The target was a UBP-type domain-containing protein, or possibly one domain of it: MAKVVGIGPNPALDQHLALVREVVPRTPQGCEECLITGTPWLHLRLCLTCGHVGCCDSSPMKHASKHAHAVRHPIARSFEPGETWRWCYVHQAYV

The starting antibody Fv, numbered sequentially along each chain, was: VH: EVQLVQSGAEVKKPGSSVKVSCKASGYNSSGLVISWVRQAPGQGLEWMGVILIKYGITNYAQKFQGRVTITADESTSTAYMELSSLRSEDTAVYYCARRYFLSEDRAWYWGQGTLVTVSS VL: NFMLTQPHSVSESPGKTVTISCTRSSGNIGDVYVQWYQQRPGSAPTTVIYENNKRPSGVPDRFSGSIDSSSNSASLTISGLKTEDEADYYCQSADEDTDSFVFGGGTKLTVL

Every structure and binding outcome described here came from computation, and nothing was measured.

The first mutant combined VH Val33Leu/VL Phe101Ser. The valine had rested against target Ile36, and the phenylalanine against target Thr37, neighbours in a helix. Predicted affinity decreased sharply, and the starting design remained the incumbent, the best so far. The mutant could not be placed reliably on the target, so there were no contacts to explain the loss or assign it to either mutation.

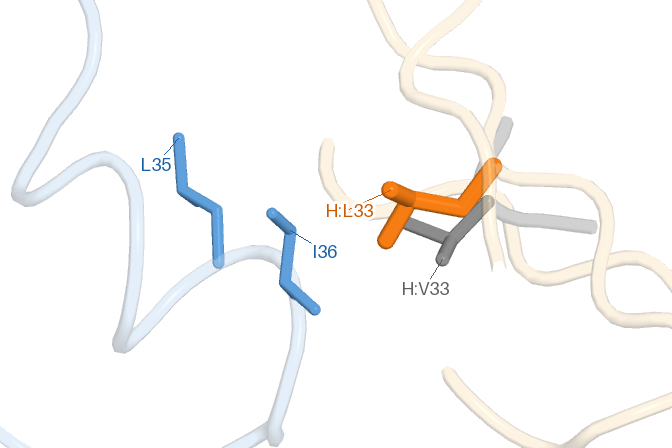
VH Val33Leu is shown by target Leu35 and Ile36, with the old side chain gray, the new one orange and target residues blue. Here and below, any dashes link polar atoms that lie close in one sampled model; only those that persist from model to model count as bonds in the text.

VL Ala94Val changed a CDR-L3 alanine that touched target Thr37. Predicted affinity increased, and this mutant became the incumbent. Valine kept that contact and also reached target Thr39, so its extra methyl groups probably filled space beside the two threonines. Elsewhere, VH Tyr55 moved its hydrogen bond from target Gln29 to the backbone of target Arg26, and VH Leu102 replaced VH Phe101 against Gln29.

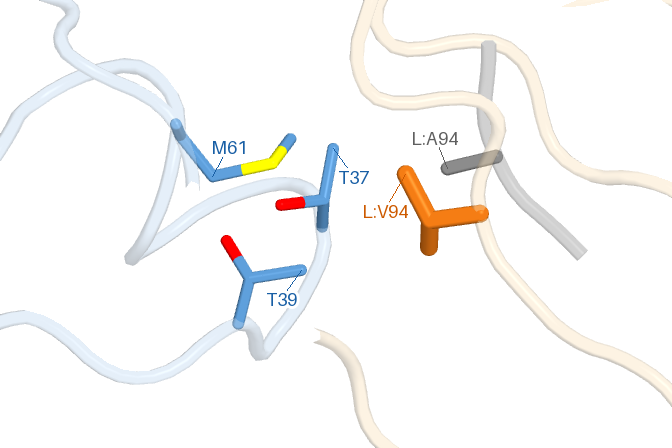
VL Ala94Val is shown with target Thr37, Thr39 and Met61.

VH Val33Met/Val50Ile enlarged two valines, in CDR-H1 and CDR-H2, that both lay against target Ile36. The pair was predicted to be tolerated, but brought no gain and was not kept. Both new side chains still met Ile36, while VL Val94 lost target Thr39. Flexible methionine and slightly larger isoleucine may simply have done the same nonpolar job as the valines.

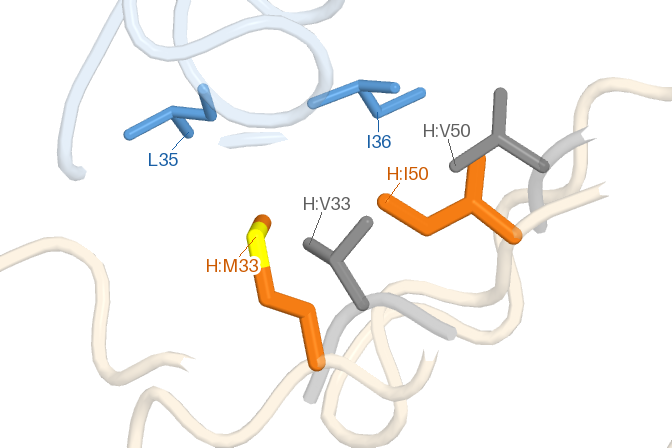
VH Val33Met/Val50Ile is shown with target Leu35 and Ile36.

VL Asp99Arg reversed the charge of a CDR-L3 residue that hydrogen-bonded to target His63. Predicted affinity was essentially unchanged, and the incumbent stood. Arginine left His63 and lay against target Glu33 and Thr37, while VH Val33 and Val50 lost touch with target Ile36. The new contacts may have offset the losses, and the bond to His63 appeared dispensable.

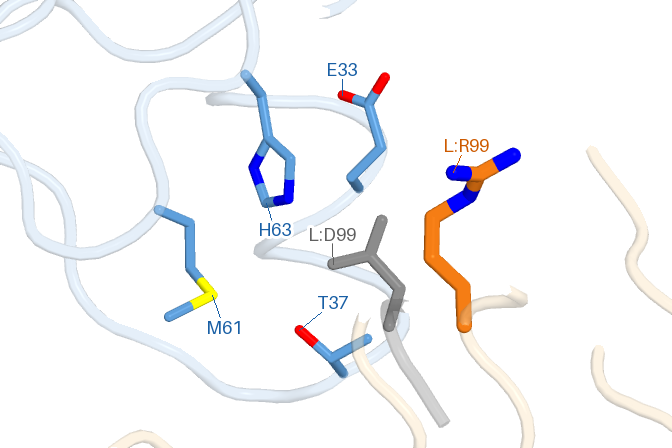
VL Asp99Arg appears among target Glu33, Thr37, Met61 and His63.

VH Val33Phe put an aromatic ring where valine had met target Ile36. This mutant was expected to be a much weaker binder and was dropped. The ring touched target Leu35 as well as Ile36, but VH Leu52 lost its own contact with Ile36. Since methionine had been accommodated here, the likely trouble was rigid bulk that disturbed the neighbouring packing.

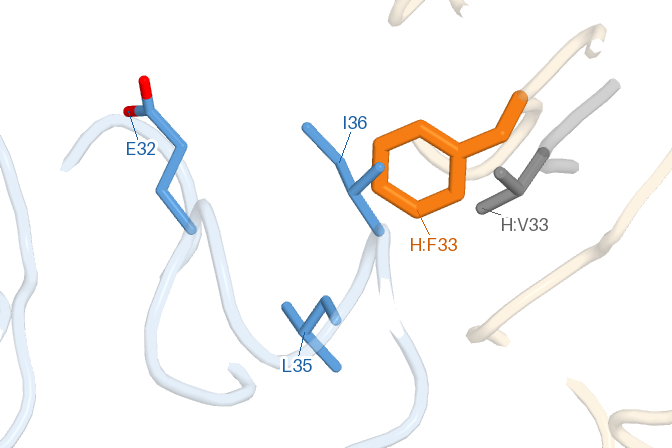
VH Val33Phe is drawn with target Glu32, Leu35 and Ile36.

VH Val33Tyr/VL Asp31Lys altered the same valine by target Ile36, along with a CDR-L1 aspartate lying against target Pro60. The combination was predicted to be severely damaging and was discarded. No dependable model of the complex emerged. Tyrosine plausibly shared phenylalanine's problem of bulk, although the lysine's part could not be separated.

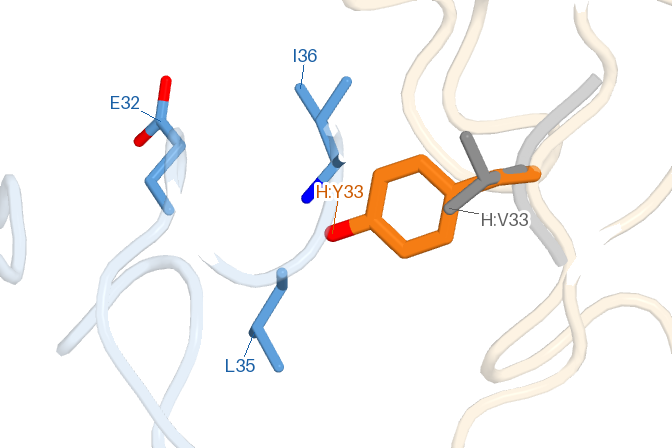
VH Val33Tyr is laid onto the earlier design's pose, with target Glu32, Leu35 and Ile36.

VL Phe101Trp enlarged the CDR-L3 ring that sat against target Thr37. Predicted affinity held about level, so phenylalanine stayed. Tryptophan made no consistent contact with the target, but VL Asp99 now touched Thr37, which may have compensated.

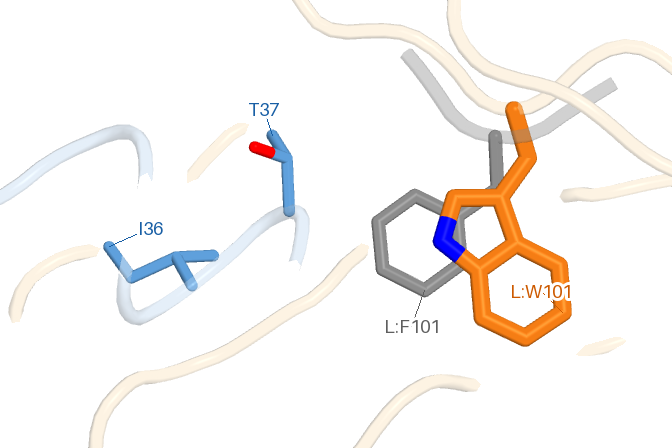
VL Phe101Trp is shown with target Ile36 and Thr37.

VL Tyr33His replaced a CDR-L1 tyrosine resting on target Pro40. The mutant was expected to bind about as well as the incumbent, which was retained. Histidine kept the proline contact and added a hydrogen bond to the backbone of target Gly38. Either ring apparently suited the proline, and a new hydrogen bond often gains little because its partners must first give up water.

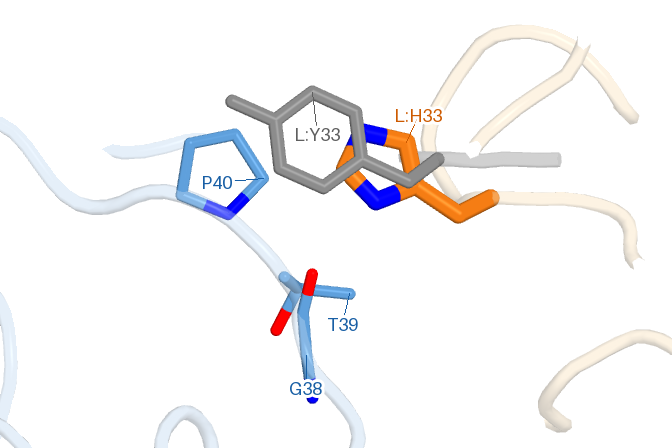
VL Tyr33His appears beside target Gly38, Thr39 and Pro40.

VL Val94Gly/Phe101Tyr changed two CDR-L3 residues that touched target Thr37, the valine also reaching Thr39. Predicted affinity fell steeply, and neither mutation was kept. Glycine had no lasting target contact, while tyrosine hydrogen-bonded to the backbone of target Ile36. Lost packing at VL position 94 would fit the earlier advantage of valine over alanine, though a looser loop or the tyrosine could also have contributed.

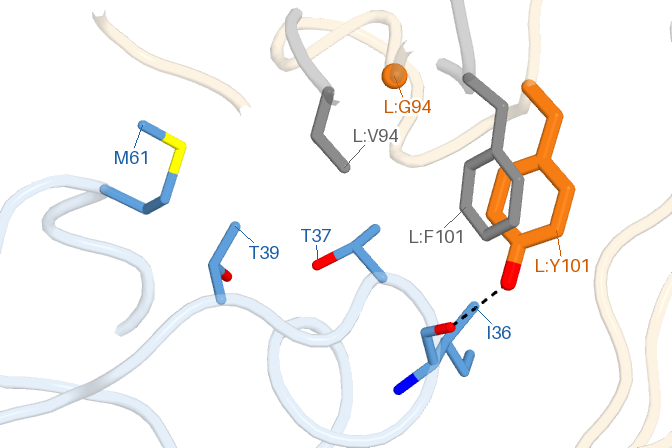
VL Val94Gly/Phe101Tyr is shown with target Ile36, Thr37, Thr39 and Met61.

Next came VH Tyr55Trp/VL Asp31Leu. The CDR-H2 tyrosine had lain along target Arg26 and Thr27, bonding to the Arg26 backbone, and the aspartate had touched target Pro60. The pair was predicted to be tolerated, without displacing the incumbent. Tryptophan kept the tyrosine's contacts and spread onto target Pro28 and Gln29, while leucine stayed on Pro60. VH Leu102 lost Gln29, so the larger ring may mostly have redistributed the packing.

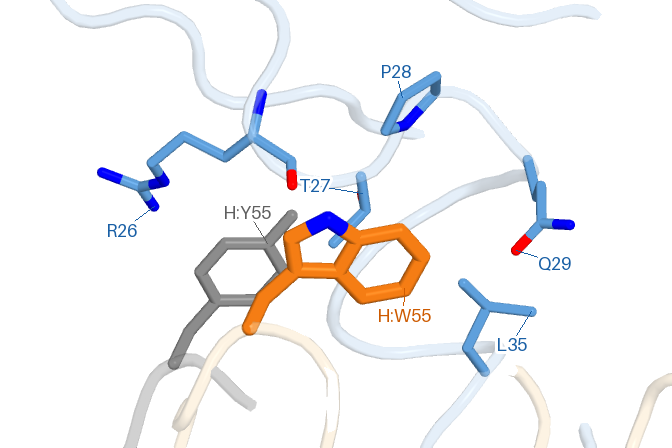
VH Tyr55Trp is drawn with target Arg26, Thr27, Pro28, Gln29 and Leu35.

VH Val33Thr/VL Asp31Arg changed the valine on target Ile36 and the aspartate on target Pro60. Predicted affinity hardly moved, and the incumbent stayed. Threonine, close to valine in shape, retained Ile36 and hydrogen-bonded to the backbone of target Leu35. Arginine left Pro60 and sat near the similarly charged target Lys62. A gain and a repulsion may have cancelled, or both may have mattered little.

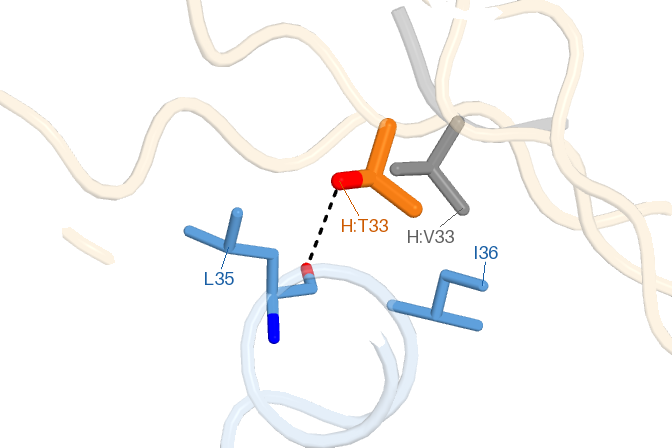
VH Val33Thr appears with target Leu35 and Ile36.

VH Ile57Glu/VL Asp99Val replaced a CDR-H2 isoleucine touching target Glu32 and Ile36, and the aspartate bonded to target His63. The result was expected to be a weaker binder and was set aside. Glutamate formed a salt bridge with target Arg26 but also lay near the negative Glu32. Valine traded His63 for target Glu33 and Ile36. Repulsion may have outweighed the salt bridge, although neither mutation was tested alone.

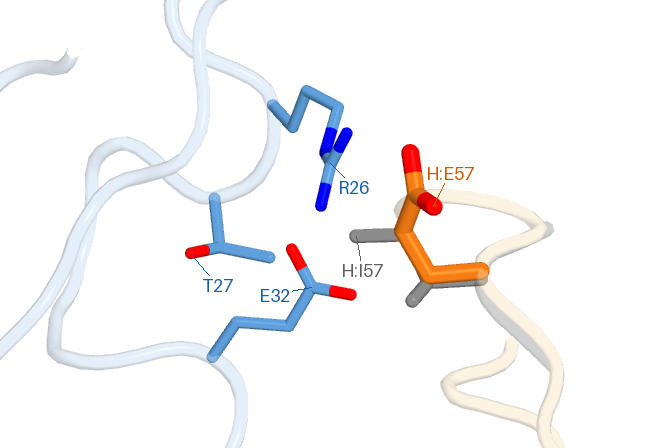
VH Ile57Glu is shown with target Arg26, Thr27 and Glu32, the old binder laid onto the new pose.

VL Gly30Asp/Val94Pro paired a CDR-L1 position lacking any regular target contact with the valine on target Thr37 and Thr39. The change was predicted to be neutral and was not adopted. Aspartate found no stable partner, while proline touched both threonines. This suggested that a compact nonpolar side chain reaching both was what counted at VL position 94.

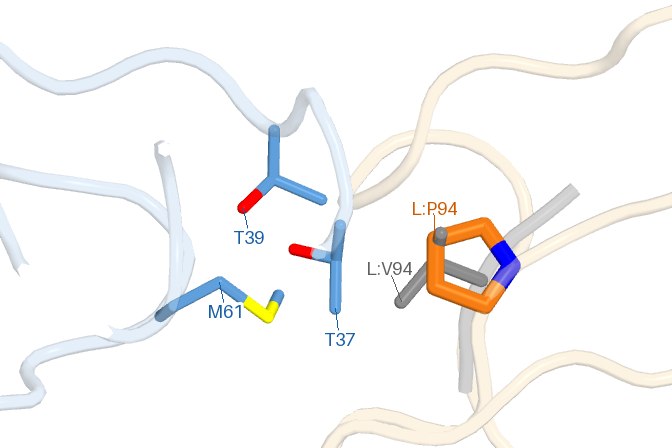
VL Val94Pro is drawn with target Thr37, Thr39 and Met61.

VH Lys54Ala/VL Val32Ile removed a CDR-H2 lysine that had no persistent target contact and lengthened a CDR-L1 valine touching target Thr39. Predicted affinity stayed much the same, as did the incumbent. Neither new residue engaged the target consistently, so the contact made by VL Val32 was probably a minor one.

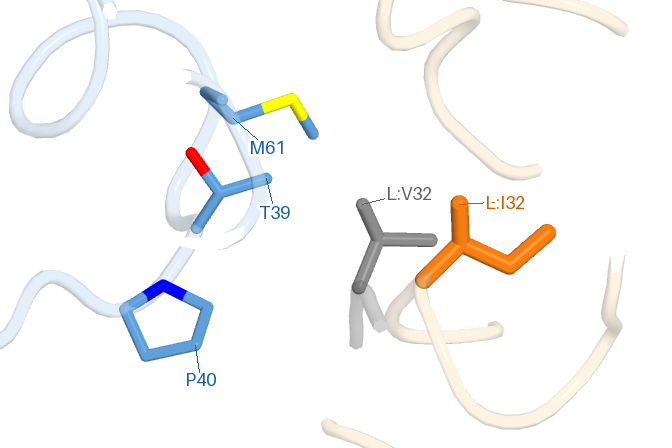
VL Val32Ile is shown with target Thr39, Pro40 and Met61.

VH Val50Pro/Ile57Leu altered two CDR-H2 residues on target Ile36, the isoleucine also touching Glu32. The pair was predicted to be advantageous, and both mutations entered the incumbent. Proline maintained the Ile36 contact, leucine touched only Glu32, and VL Asp99 gained target Thr37. Leucine's different branching may have fitted better, but the contacts did not clearly explain the gain or assign it to either mutation.

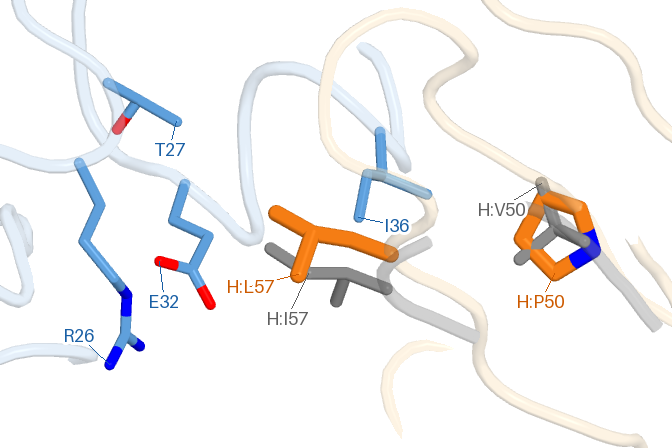
VH Val50Pro/Ile57Leu appears with target Arg26, Thr27, Glu32 and Ile36.

VL Asp97Gln/Asp99His removed two negative charges from CDR-L3. Asp97 had only grazed target Lys66, whereas Asp99 had touched target Thr37 and bonded to His63. A large decrease in predicted affinity followed, and both aspartates were retained. Glutamine had no regular contact, histidine touched only target Glu33, and VH Val33 lost target Ile36. Arginine had earlier given up the His63 bond without penalty, so that loss alone was an unlikely explanation. Removing both acids near target His63 and Lys66 may have mattered more.

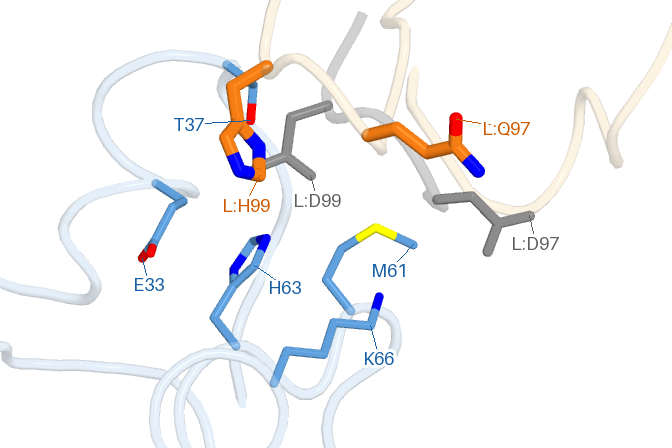
VL Asp97Gln/Asp99His is shown with target Glu33, Thr37, Met61, His63 and Lys66.

VH Pro50Val/Ser103Gly restored valine where proline touched target Ile36 and trimmed a CDR-H3 serine with no settled target contact. This mutant was expected to be a stronger binder and became the incumbent. Valine met Ile36, and glycine made no consistent contact. VH Leu52 gained target Leu35, VH Lys54 hydrogen-bonded to target Gln29, and VH Tyr55 shifted from target Arg26 to Pro28. Glycine may have let the loops settle differently, but its effect was not isolated from the valine's.

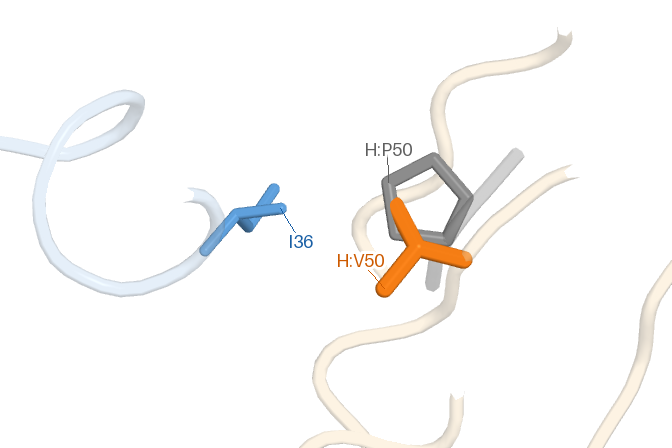
VH Pro50Val is drawn beside target Ile36.

VH Lys54Glu/Arg106Asn changed the lysine now bonded to target Gln29 and a CDR-H3 arginine without a steady partner on the target. Predicted affinity decreased, and the incumbent stood. Glutamate only brushed Gln29, asparagine made no lasting contact, and VH Leu52 and Leu102 lost target Leu35 and Gln29, respectively. Losing the lysine's bond was a plausible cause, since alanine had been tolerated before that bond formed, but the arginine's removal could also have contributed.

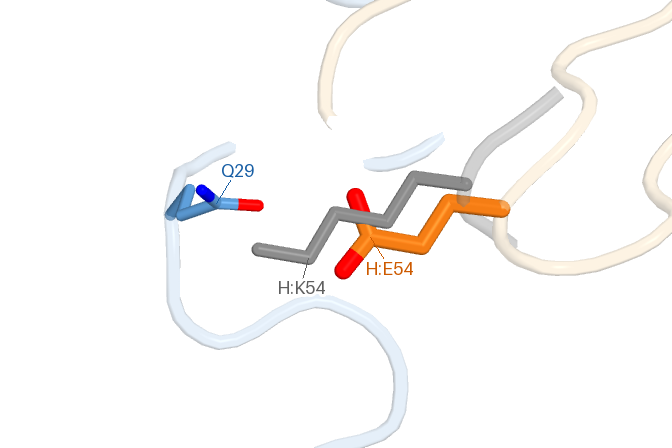
VH Lys54Glu is shown with target Gln29.

The best design overall carried VH Ile57Leu/Ser103Gly and VL Ala94Val, and was predicted to bind far more strongly than the start: VH: EVQLVQSGAEVKKPGSSVKVSCKASGYNSSGLVISWVRQAPGQGLEWMGVILIKYGLTNYAQKFQGRVTITADESTSTAYMELSSLRSEDTAVYYCARRYFLGEDRAWYWGQGTLVTVSS VL: NFMLTQPHSVSESPGKTVTISCTRSSGNIGDVYVQWYQQRPGSAPTTVIYENNKRPSGVPDRFSGSIDSSSNSASLTISGLKTEDEADYYCQSVDEDTDSFVFGGGTKLTVL

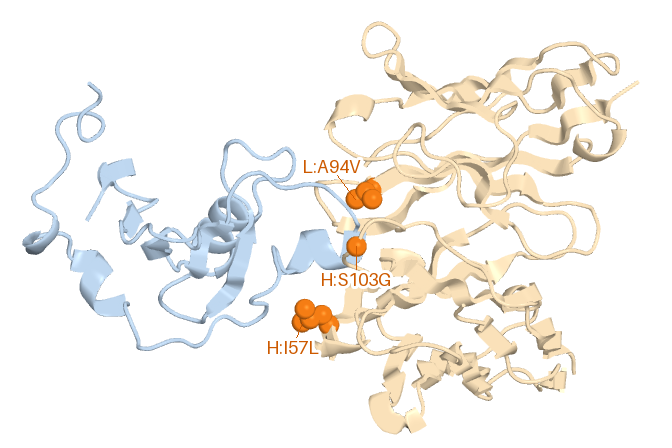
The whole final complex is shown with the target pale blue, the binder pale orange and side chains that differ from the start as orange spheres.

The predictions favored close, mostly nonpolar packing around target Leu35, Ile36 and Thr37. In the confidently modelled final complex, VH Val50 and Leu52 covered Ile36, VH Phe101 and Leu102 met Leu35, and VH Arg99, never varied, bonded to the backbone of both. The clearest preference was at VL position 94, for a compact side chain such as valine or proline reaching target Thr37 and Thr39. Around this core, the favored designs had rings at VH position 55 and VL position 33 against target loops, uncharged leucine at VH position 57 by target Glu32, lysine at VH position 54 for target Gln29, and glycine at VH position 103, though the last three preferences rested on paired mutations.

The predictions argued most directly against an aromatic ring at VH position 33, where valine, threonine and methionine were accommodated. With less certainty, they disfavored leucine there, serine at VL position 101, glycine at VL position 94, glutamate at VH positions 54 or 57, and the joint loss of VL Asp97 and Asp99. An extra hydrogen bond or a larger side chain was no guarantee of higher predicted affinity.